# Substitutions in a minibinder against the lactose-specific EIIA component

The target was the bacterial PTS system lactose-specific EIIA component.

Target sequence: MDMETIAMQIIASAGDGKALAFEALEEAKAGNFEKARTLLKESEQASLGAHKAQTGLLVQEANGKKADIDVLLIHSQDHLMTGIIAFELIREMITMYEQIYDLKIMIGERK

Starting binder sequence: SRAEIAELVEEAGESQDEVFAGELTEEELEEHLEIQEELKEKLTKVIEEEKDPSALLIAKLNLTEIITTIGIILFRLAVSQ

Predicted starting complex, target first:
């Protein structure tokens, strides 16, 4: 599989991961925490898959005799790393939304 | 050299796969932090000596991944405390 095809697959999978993570955040904001965690797991799997592909691409390009690094390789890594960071932050945001939700129920029960 | 860079990319990626695959203990996170820090040092030296522009770019991309992974590990350790 050539570098362009692999890089485009990395971009697509990282994009799926980001979309799923943001969808998980929206479900958490709506109080649907079980669904949010399911979507977050799917995001995690997409991001892991993209990372494995990026590692393989970098190894392939390092071993190539005419490695032809281009904008597409740099772009695919950008999508991958921003997606992984977004996933980590969103996971903590979901935890915070759940704590806020629990506190609101507690306060409502006390009034 | 390209062979050194390929080896470092593979070693970094194997450790990163374990970090990104999920739920590590604090001790496991610290073990992977040490691995990534050691690889960062090795890769930095390789970058200082490498003359091939395309090999140099690959090494710098790997270094960026390593630095980000260190940040993620430190973030996870901070949140868990």
């Amino acid at each position: 599989m050539d570098m362009e095809t692999i890089a485009m697959q990395i971009i697509a999978s990282a994009g799926d991961g980001k979309a799923l993570a943001f969808e998980a955040l929206e479900e958490a904001k709506a109080g649907n925490f079980e669904k949010a965690r399911t979507l977050l797991k799917e995001s995690e799997q997409a991001s892991l898959g993209a990372h494995k592909a990026q590692t393989g691409l970098l190894v392939q390009e390092a071993n190539g005799k005419k490695a032809d690094i281009d904008v597409l390789l740099i772009h695919s890594q950008d999508h991958l790393m921003t997606g992984i960071i977004a996933f980590e932050l969103i996971r903590e945001m979901i935890t915070m939304y759940e704590q806020i939700y629990d506190l609101k129920i507690m306060i409502g029960e006390r009034k | 050299s390209r062979a050194e860079i390929a080896e470092l990319v593979e070693e970094a990626g194997e450790s990163q796969d374990e970090v990104f695959a999920g739920e590590l203990t604090e001790e496991e996170l610290e073990e992977h932090l040490e691995i990534q820090e050691e690889l960062k040092e090795k890769l930095t030296k390789v970058i200082e000596e490498e003359k091939d522009p395309s090999a140099l770019l690959i090494a710098k991309l790997n270094l960026t991944e390593i630095i980000t992974t260190i940040g993620i590990i430190l973030f996870r350790l901070a949140v868990s405390q």

Nothing here was measured experimentally; all structures and binding effects are computational predictions.

## 1. Position 58

Proline in place of the binder's Ile58 was predicted to leave the stability of the complex about unchanged. From helix 3, isoleucine had touched target Leu58, Glu61, Ala62 and Ile69. Proline kept all but Ile69, while binder Leu61 picked up target Ile74, perhaps offsetting the loss. The starting design remained the parent.

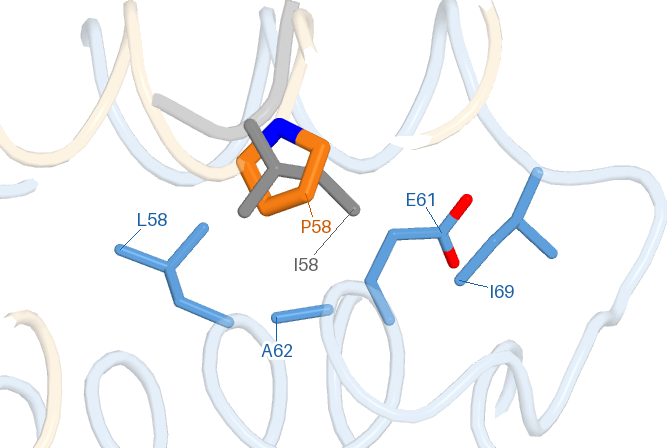
Proline in place of Ile58 near target Leu58, Glu61, Ala62 and Ile69, with the old side chain gray, the new one orange and target residues blue. Dashes in these pictures mark polar contacts in a single prediction; some don't hold up in repeat predictions, and the text doesn't count them.

## 2. Positions 20 and 65

Glutamine in place of Phe20, with aspartate in place of Glu65, was predicted to destabilize the complex. In the parent, Phe20 on helix 1 lay against target His51 and Ile84, and Glu65 on helix 3 against target Gln77 and Met81. The mutant could not be placed reliably and was dropped. Losing the ring or shortening the acid may have left a gap.

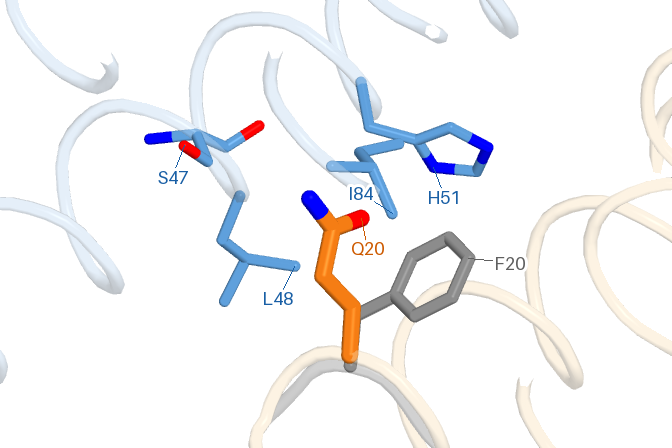
Glutamine in place of Phe20, with target Ser47, Leu48, His51 and Ile84.

## 3. Position 17

Tyrosine in place of Asp17, on helix 1, was predicted to stabilize the complex. Aspartate had hydrogen-bonded to target His51 and touched Lys52. Tyrosine gave up both for target Leu48, which binder Ala21 now reached too. Covering that nonpolar side chain was probably worth more than a hydrogen bond competing with water. This mutant became the parent.

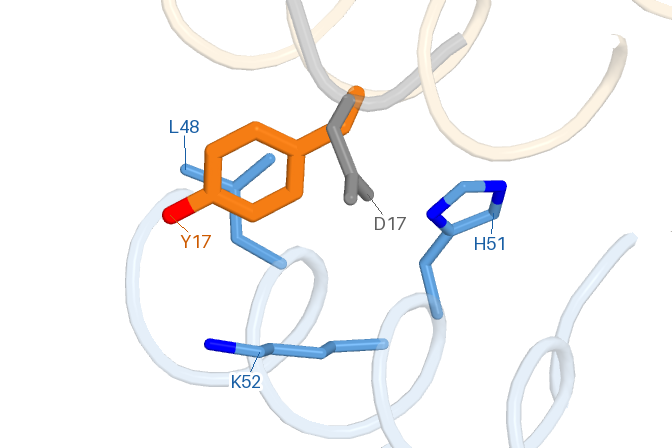
Tyrosine in place of Asp17, beside target Leu48, His51 and Lys52.

## 4. Positions 10, 57 and 72

This mutant carried leucine in place of Glu10, valine in place of Leu57 and tyrosine in place of Ile72, and was predicted to destabilize the complex greatly. The parent's Glu10 only grazed target Val59, its Leu57 had no consistent partner, and its Ile72 rested against target Glu88. Crowding by tyrosine on helix 3 seemed plausible, but no dependable arrangement emerged to check it. The parent was kept.

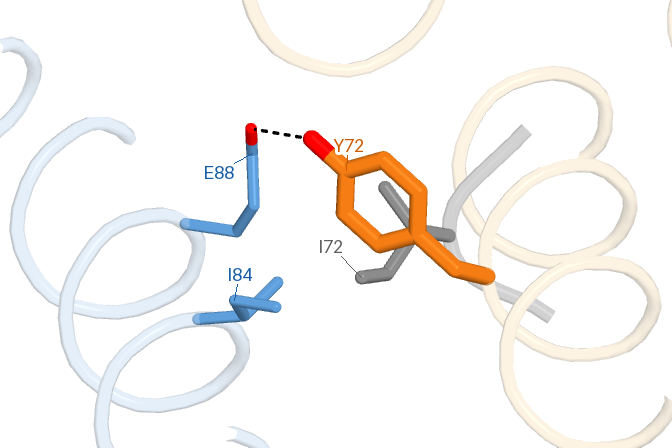
Tyrosine in place of Ile72, near target Ile84 and Glu88.

## 5. Positions 20 and 72

With leucine in place of Phe20 and lysine in place of Ile72, the prediction was a large destabilization. The parent's ring had covered target His51 and Ile84, and its isoleucine had met target Glu88. Lysine might in principle pair with that acid, but the mutant's position was uncertain. Lost nonpolar packing at either site could explain the result, and neither substitution was retained.

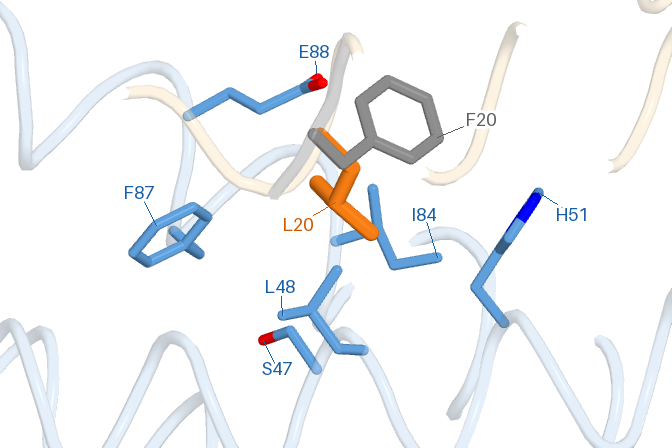
Leucine in place of Phe20, among target residues including His51, Ile84 and Phe87.

## 6. Positions 2 and 76

Asparagine in place of Arg2 and histidine in place of Arg76 were together predicted to destabilize the complex. Binder Arg2, at the start of helix 1, had hydrogen-bonded to the backbone of target Glu61 and touched Ala62. Binder Arg76, on helix 3, had formed a salt bridge with target Glu88, close to the target's like-charged Arg91. The shorter replacements may have been unable to reach these partners, though their geometry was unresolved. Both arginines stayed.

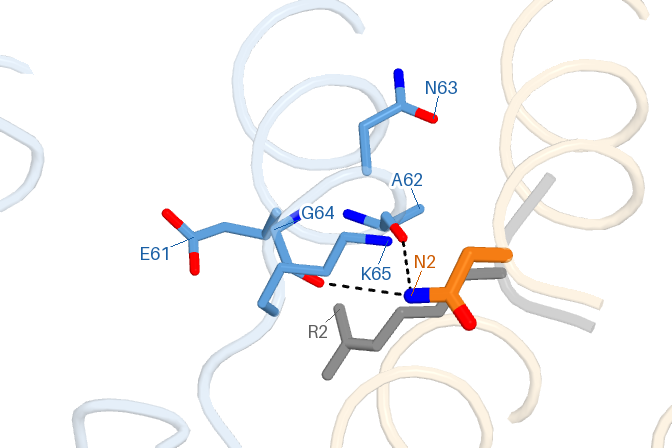
Asparagine in place of Arg2, alongside target Glu61 through Lys65.

## 7. Position 6

Glutamate in place of Ala6 was predicted to destabilize the complex severely. This helix 1 alanine had only brushed target Val59, Ala62 and Asn63. The mutant gave no trustworthy model and was discarded. A likely reading is that the site, although lightly contacted, could not accommodate a longer, charged side chain.

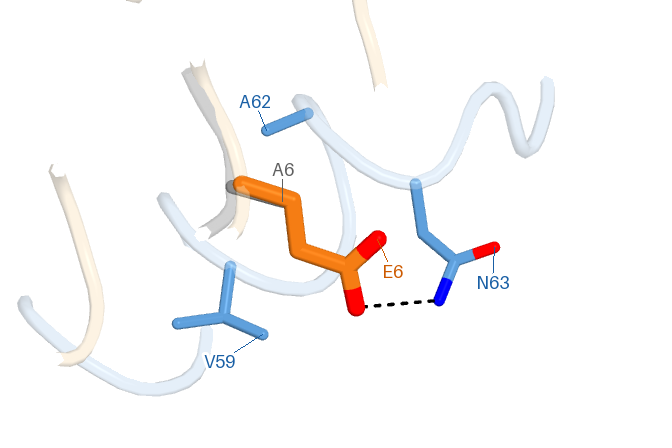
Glutamate in place of Ala6, with target Val59, Ala62 and Asn63.

## 8. Positions 51 and 65

Glutamate in place of Lys51 and glutamine in place of Glu65 brought a predicted stabilization. Binder position 51, in a loop, had no persistent target contact before or after, and Gln65 met target Gln77 and Met81 just as glutamate had. The contacts therefore did not explain the gain. A neutral amide may be easier to bury, but neither substitution was tested alone. Both passed into the parent.

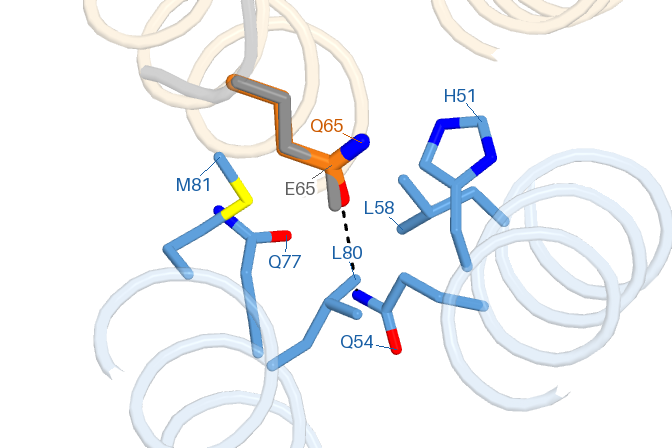
Glutamine in place of Glu65, among target residues including Gln77, Leu80 and Met81.

## 9. Positions 6 and 76

Glutamine in place of Ala6, paired with tyrosine in place of Arg76, was predicted to destabilize the complex strongly. The pair added bulk near target Val59, Ala62 and Asn63 and removed the charge that paired with target Glu88. Either could have been responsible, and the new contacts could not be established. The parent stood.

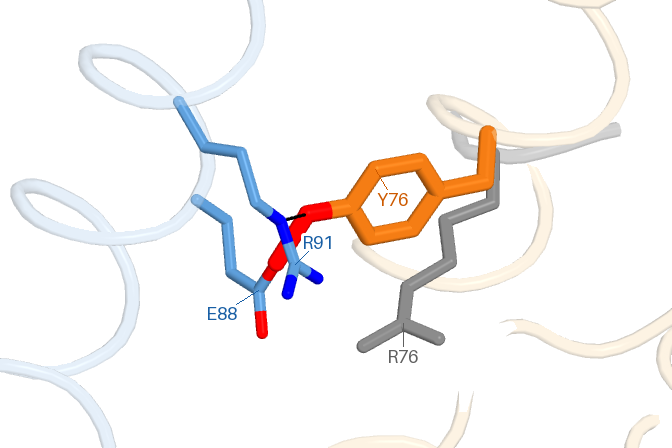
Tyrosine in place of Arg76, near target Glu88 and Arg91.

## 10. Positions 21 and 58

For isoleucine in place of Ala21 and tryptophan in place of Ile58, a large destabilization was predicted. The parent's Ala21 sat against target Leu48, and its Ile58 against target Leu58, Glu61, Ala62 and Ile69. Enlarging side chains already in contact may have forced the partners apart, although no reliable structure showed this. Neither substitution was kept.

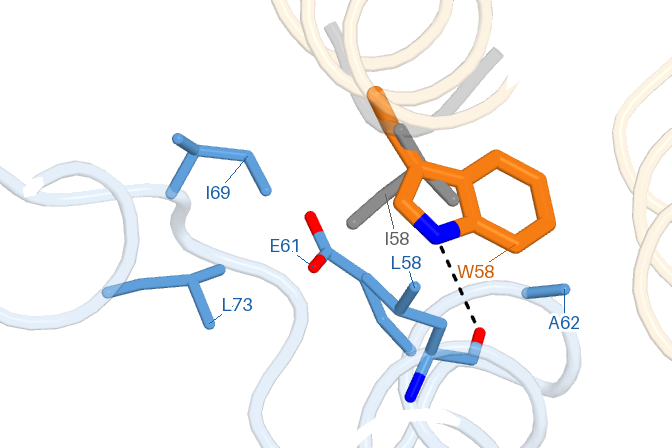
Tryptophan in place of Ile58, with target Leu58, Glu61, Ala62, Ile69 and Leu73.

## 11. Positions 9, 58 and 80

Isoleucine in place of Val9, proline in place of Ile58 and alanine in place of Ser80 were jointly predicted to stabilize the complex. Ile9, on helix 1, kept valine's contacts with target Leu58 and Val59, proline again lost target Ile69, and position 80 still lacked a regular partner. Binder Thr64 gained a hydrogen bond to target Gln77, while binder Gln16 lost its packing against target His51 but kept its hydrogen bond. Since proline had been neutral in an earlier parent, fuller packing by Ile9 was a reasonable but unproven explanation. All three were carried forward.

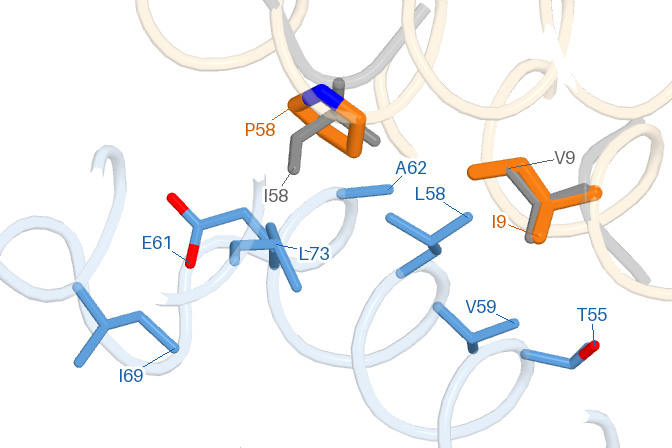
Proline in place of Ile58 and isoleucine in place of Val9, near target Leu58, Val59, Glu61 and Ala62.

## 12. Positions 76 and 79

Glutamate in place of Arg76, with tyrosine in place of Val79, was predicted to destabilize the complex sharply. Glu76 formed a salt bridge with target Arg91 but sat near the like charge of target Glu88. Tyr79 lost valine's contact with target Glu92, and binder Phe75 came away from target Leu89. The new bridge apparently could not compensate, and the parent was retained.

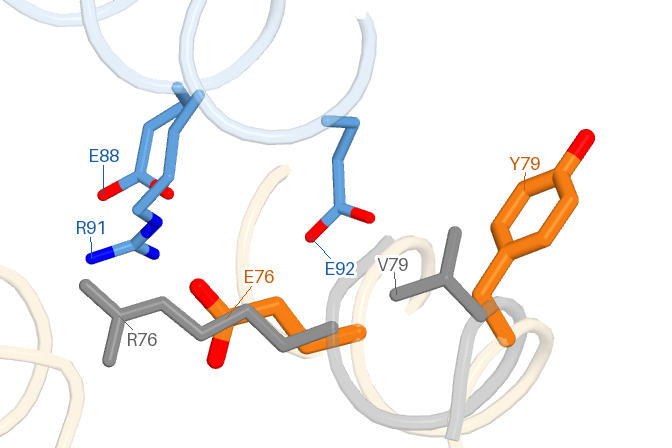
Glutamate in place of Arg76 and tyrosine in place of Val79, with target Glu88, Arg91 and Glu92.

## 13. Positions 76 and 79

Methionine in place of Arg76 and threonine in place of Val79 gave a large predicted destabilization. Methionine could not supply the salt bridge to target Glu88, and threonine put a hydroxyl on a side chain that had touched target Glu92. The binding geometry was uncertain, but relieving repulsion from target Arg91 did not seem sufficient. The mutant was set aside.

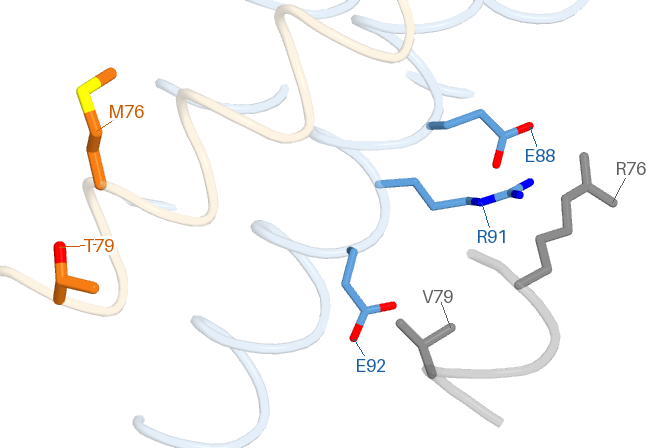
Methionine in place of Arg76 and threonine in place of Val79, overlaid on the parent's pose beside target Glu88, Arg91 and Glu92.

## 14. Positions 9 and 61

Phenylalanine in place of Ile9 and arginine in place of Leu61 were predicted to destabilize the complex greatly. The parent's Leu61, on helix 3, nestled among target Leu58, Leu73, Ile74 and Gln77, with a backbone hydrogen bond to Gln77. Arginine probably suited that largely nonpolar pocket poorly, and phenylalanine may have crowded target Leu58 and Val59. The mutant had no well-defined placement and was not kept.

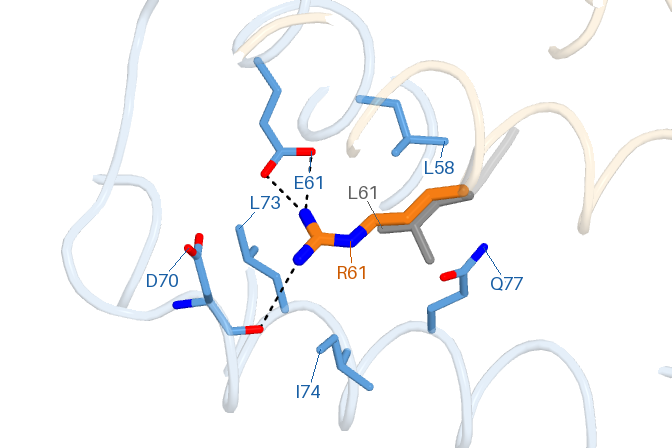
Arginine in place of Leu61, among target residues including Leu58, Leu73, Ile74 and Gln77.

## 15. Positions 61 and 76

With histidine in place of Leu61 and tyrosine in place of Arg76, the complex was predicted to be heavily destabilized. A polar ring replaced the leucine beside target Leu73 and Ile74, and target Glu88 lost its charged partner. Both changes could have mattered, but the model was too uncertain to show new contacts. The parent was unchanged.

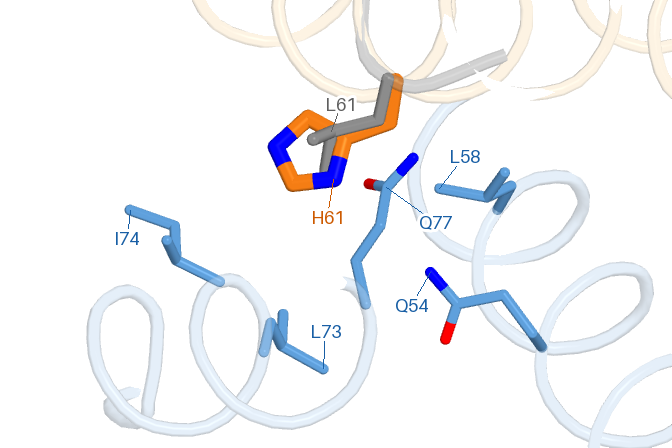
Histidine in place of Leu61, with target Gln54, Leu58, Leu73, Ile74 and Gln77.

## 16. Positions 16 and 76

Methionine in place of Gln16, together with glutamate in place of Arg76, was predicted to destabilize the complex strongly. On helix 1, methionine exchanged a hydrogen bond to target His51 for simple packing. Glu76 again bridged to target Arg91, but lay near both Glu88 and Glu92 of the target, suggesting that this patch disfavored another acid. Neither substitution went forward.

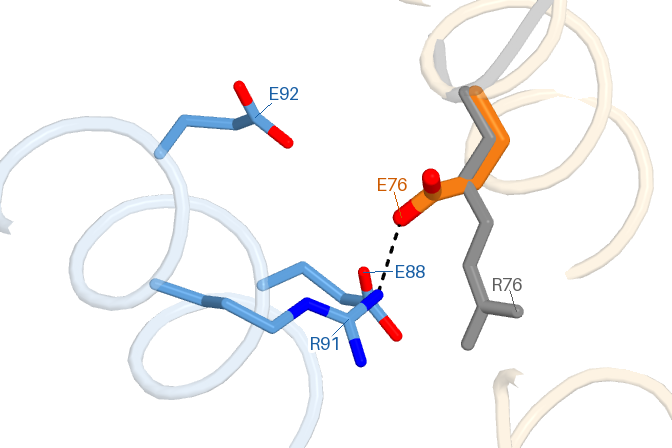
Glutamate in place of Arg76, beside target Glu88, Arg91 and Glu92.

## 17. Positions 6, 72 and 76

This mutant combined phenylalanine in place of Ala6, phenylalanine in place of Ile72 and asparagine in place of Arg76, and its predicted destabilization was large. Rings replaced smaller side chains near target Ala62 and Glu88, and the arginine that bridged to Glu88 was gone. Without a credible arrangement, crowding and lost charge remained untested explanations. The parent was kept.

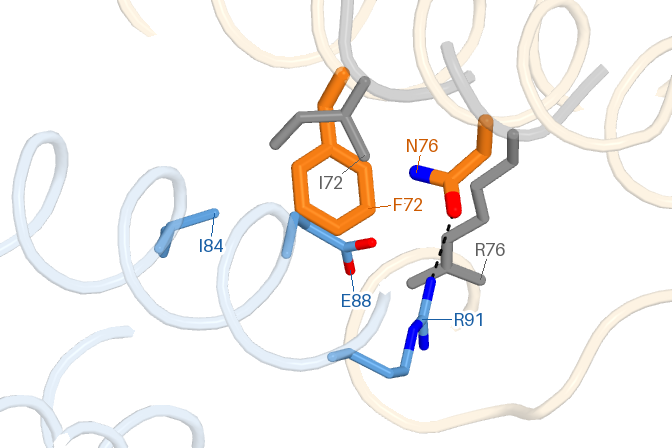
Phenylalanine in place of Ile72 and asparagine in place of Arg76, near target Ile84, Glu88 and Arg91.

## 18. Positions 40 and 64

Glutamate in place of Lys40 and serine in place of Thr64 were predicted to stabilize the complex. Position 40, on helix 2, made no lasting target contact in either form. On helix 3, serine lost threonine's hydrogen bond and only skimmed target Gln77, so the contacts did not account for the gain. Both substitutions were retained.

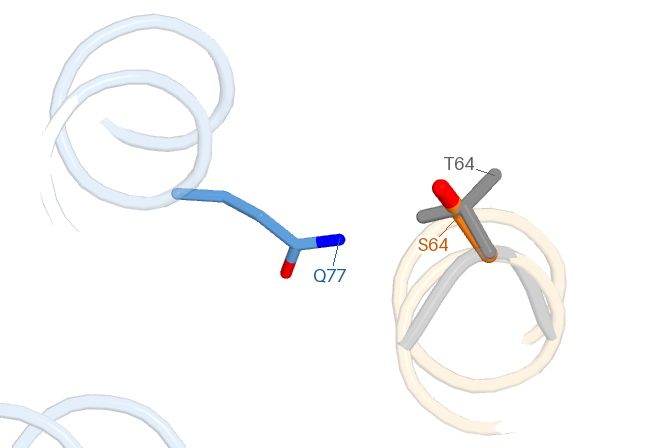
Serine in place of Thr64, next to target Gln77.

## The resulting design

Mutant 18 was the best overall, with a confidently modelled interface and a complex predicted to be far more stable than the starting one. Its new residues were Ile9, Tyr17, Glu40, Glu51, Pro58, Ser64, Gln65 and Ala80.

Final binder sequence: SRAEIAELIEEAGESQYEVFAGELTEEELEEHLEIQEELEEKLTKVIEEEEDPSALLPAKLNLSQIITTIGIILFRLAVAQ

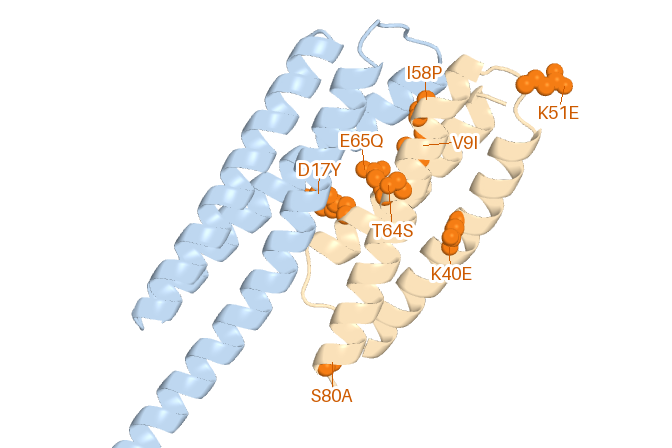
The whole final complex, with the target pale blue, the binder pale orange and side chains that differ from the start as orange spheres.

## What the predictions favored

Binder helices 1 and 3 carried the interface. On helix 1, the predictions favored tyrosine at 17 against target Leu48, the only gain isolated to one substitution. The best design also had a branched aliphatic residue at 9 against target Leu58 and Val59, a hydrogen-bonding amide at 16 for target His51, an aromatic ring at 20 over target His51 and Ile84, and arginine at 2 reaching the target backbone. Position 6 was best left small.

On helix 3, they favored leucine at 61 in the target's nonpolar pocket, isoleucine or proline at 58, and arginine at 76 opposite target Glu88. Neutral glutamine suited 65, while binder Thr68, Ile72, Phe75 and Val79 followed the target helix from Met81 to Glu92.

The predictions argued against added bulk at binder positions 6 and 21, large rings at 9, 58 and 72, polar or charged residues at 61, and loss of Phe20 or Arg76. Apart from glutamate at 6, these warnings came from combined substitutions, so each position's share remained uncertain.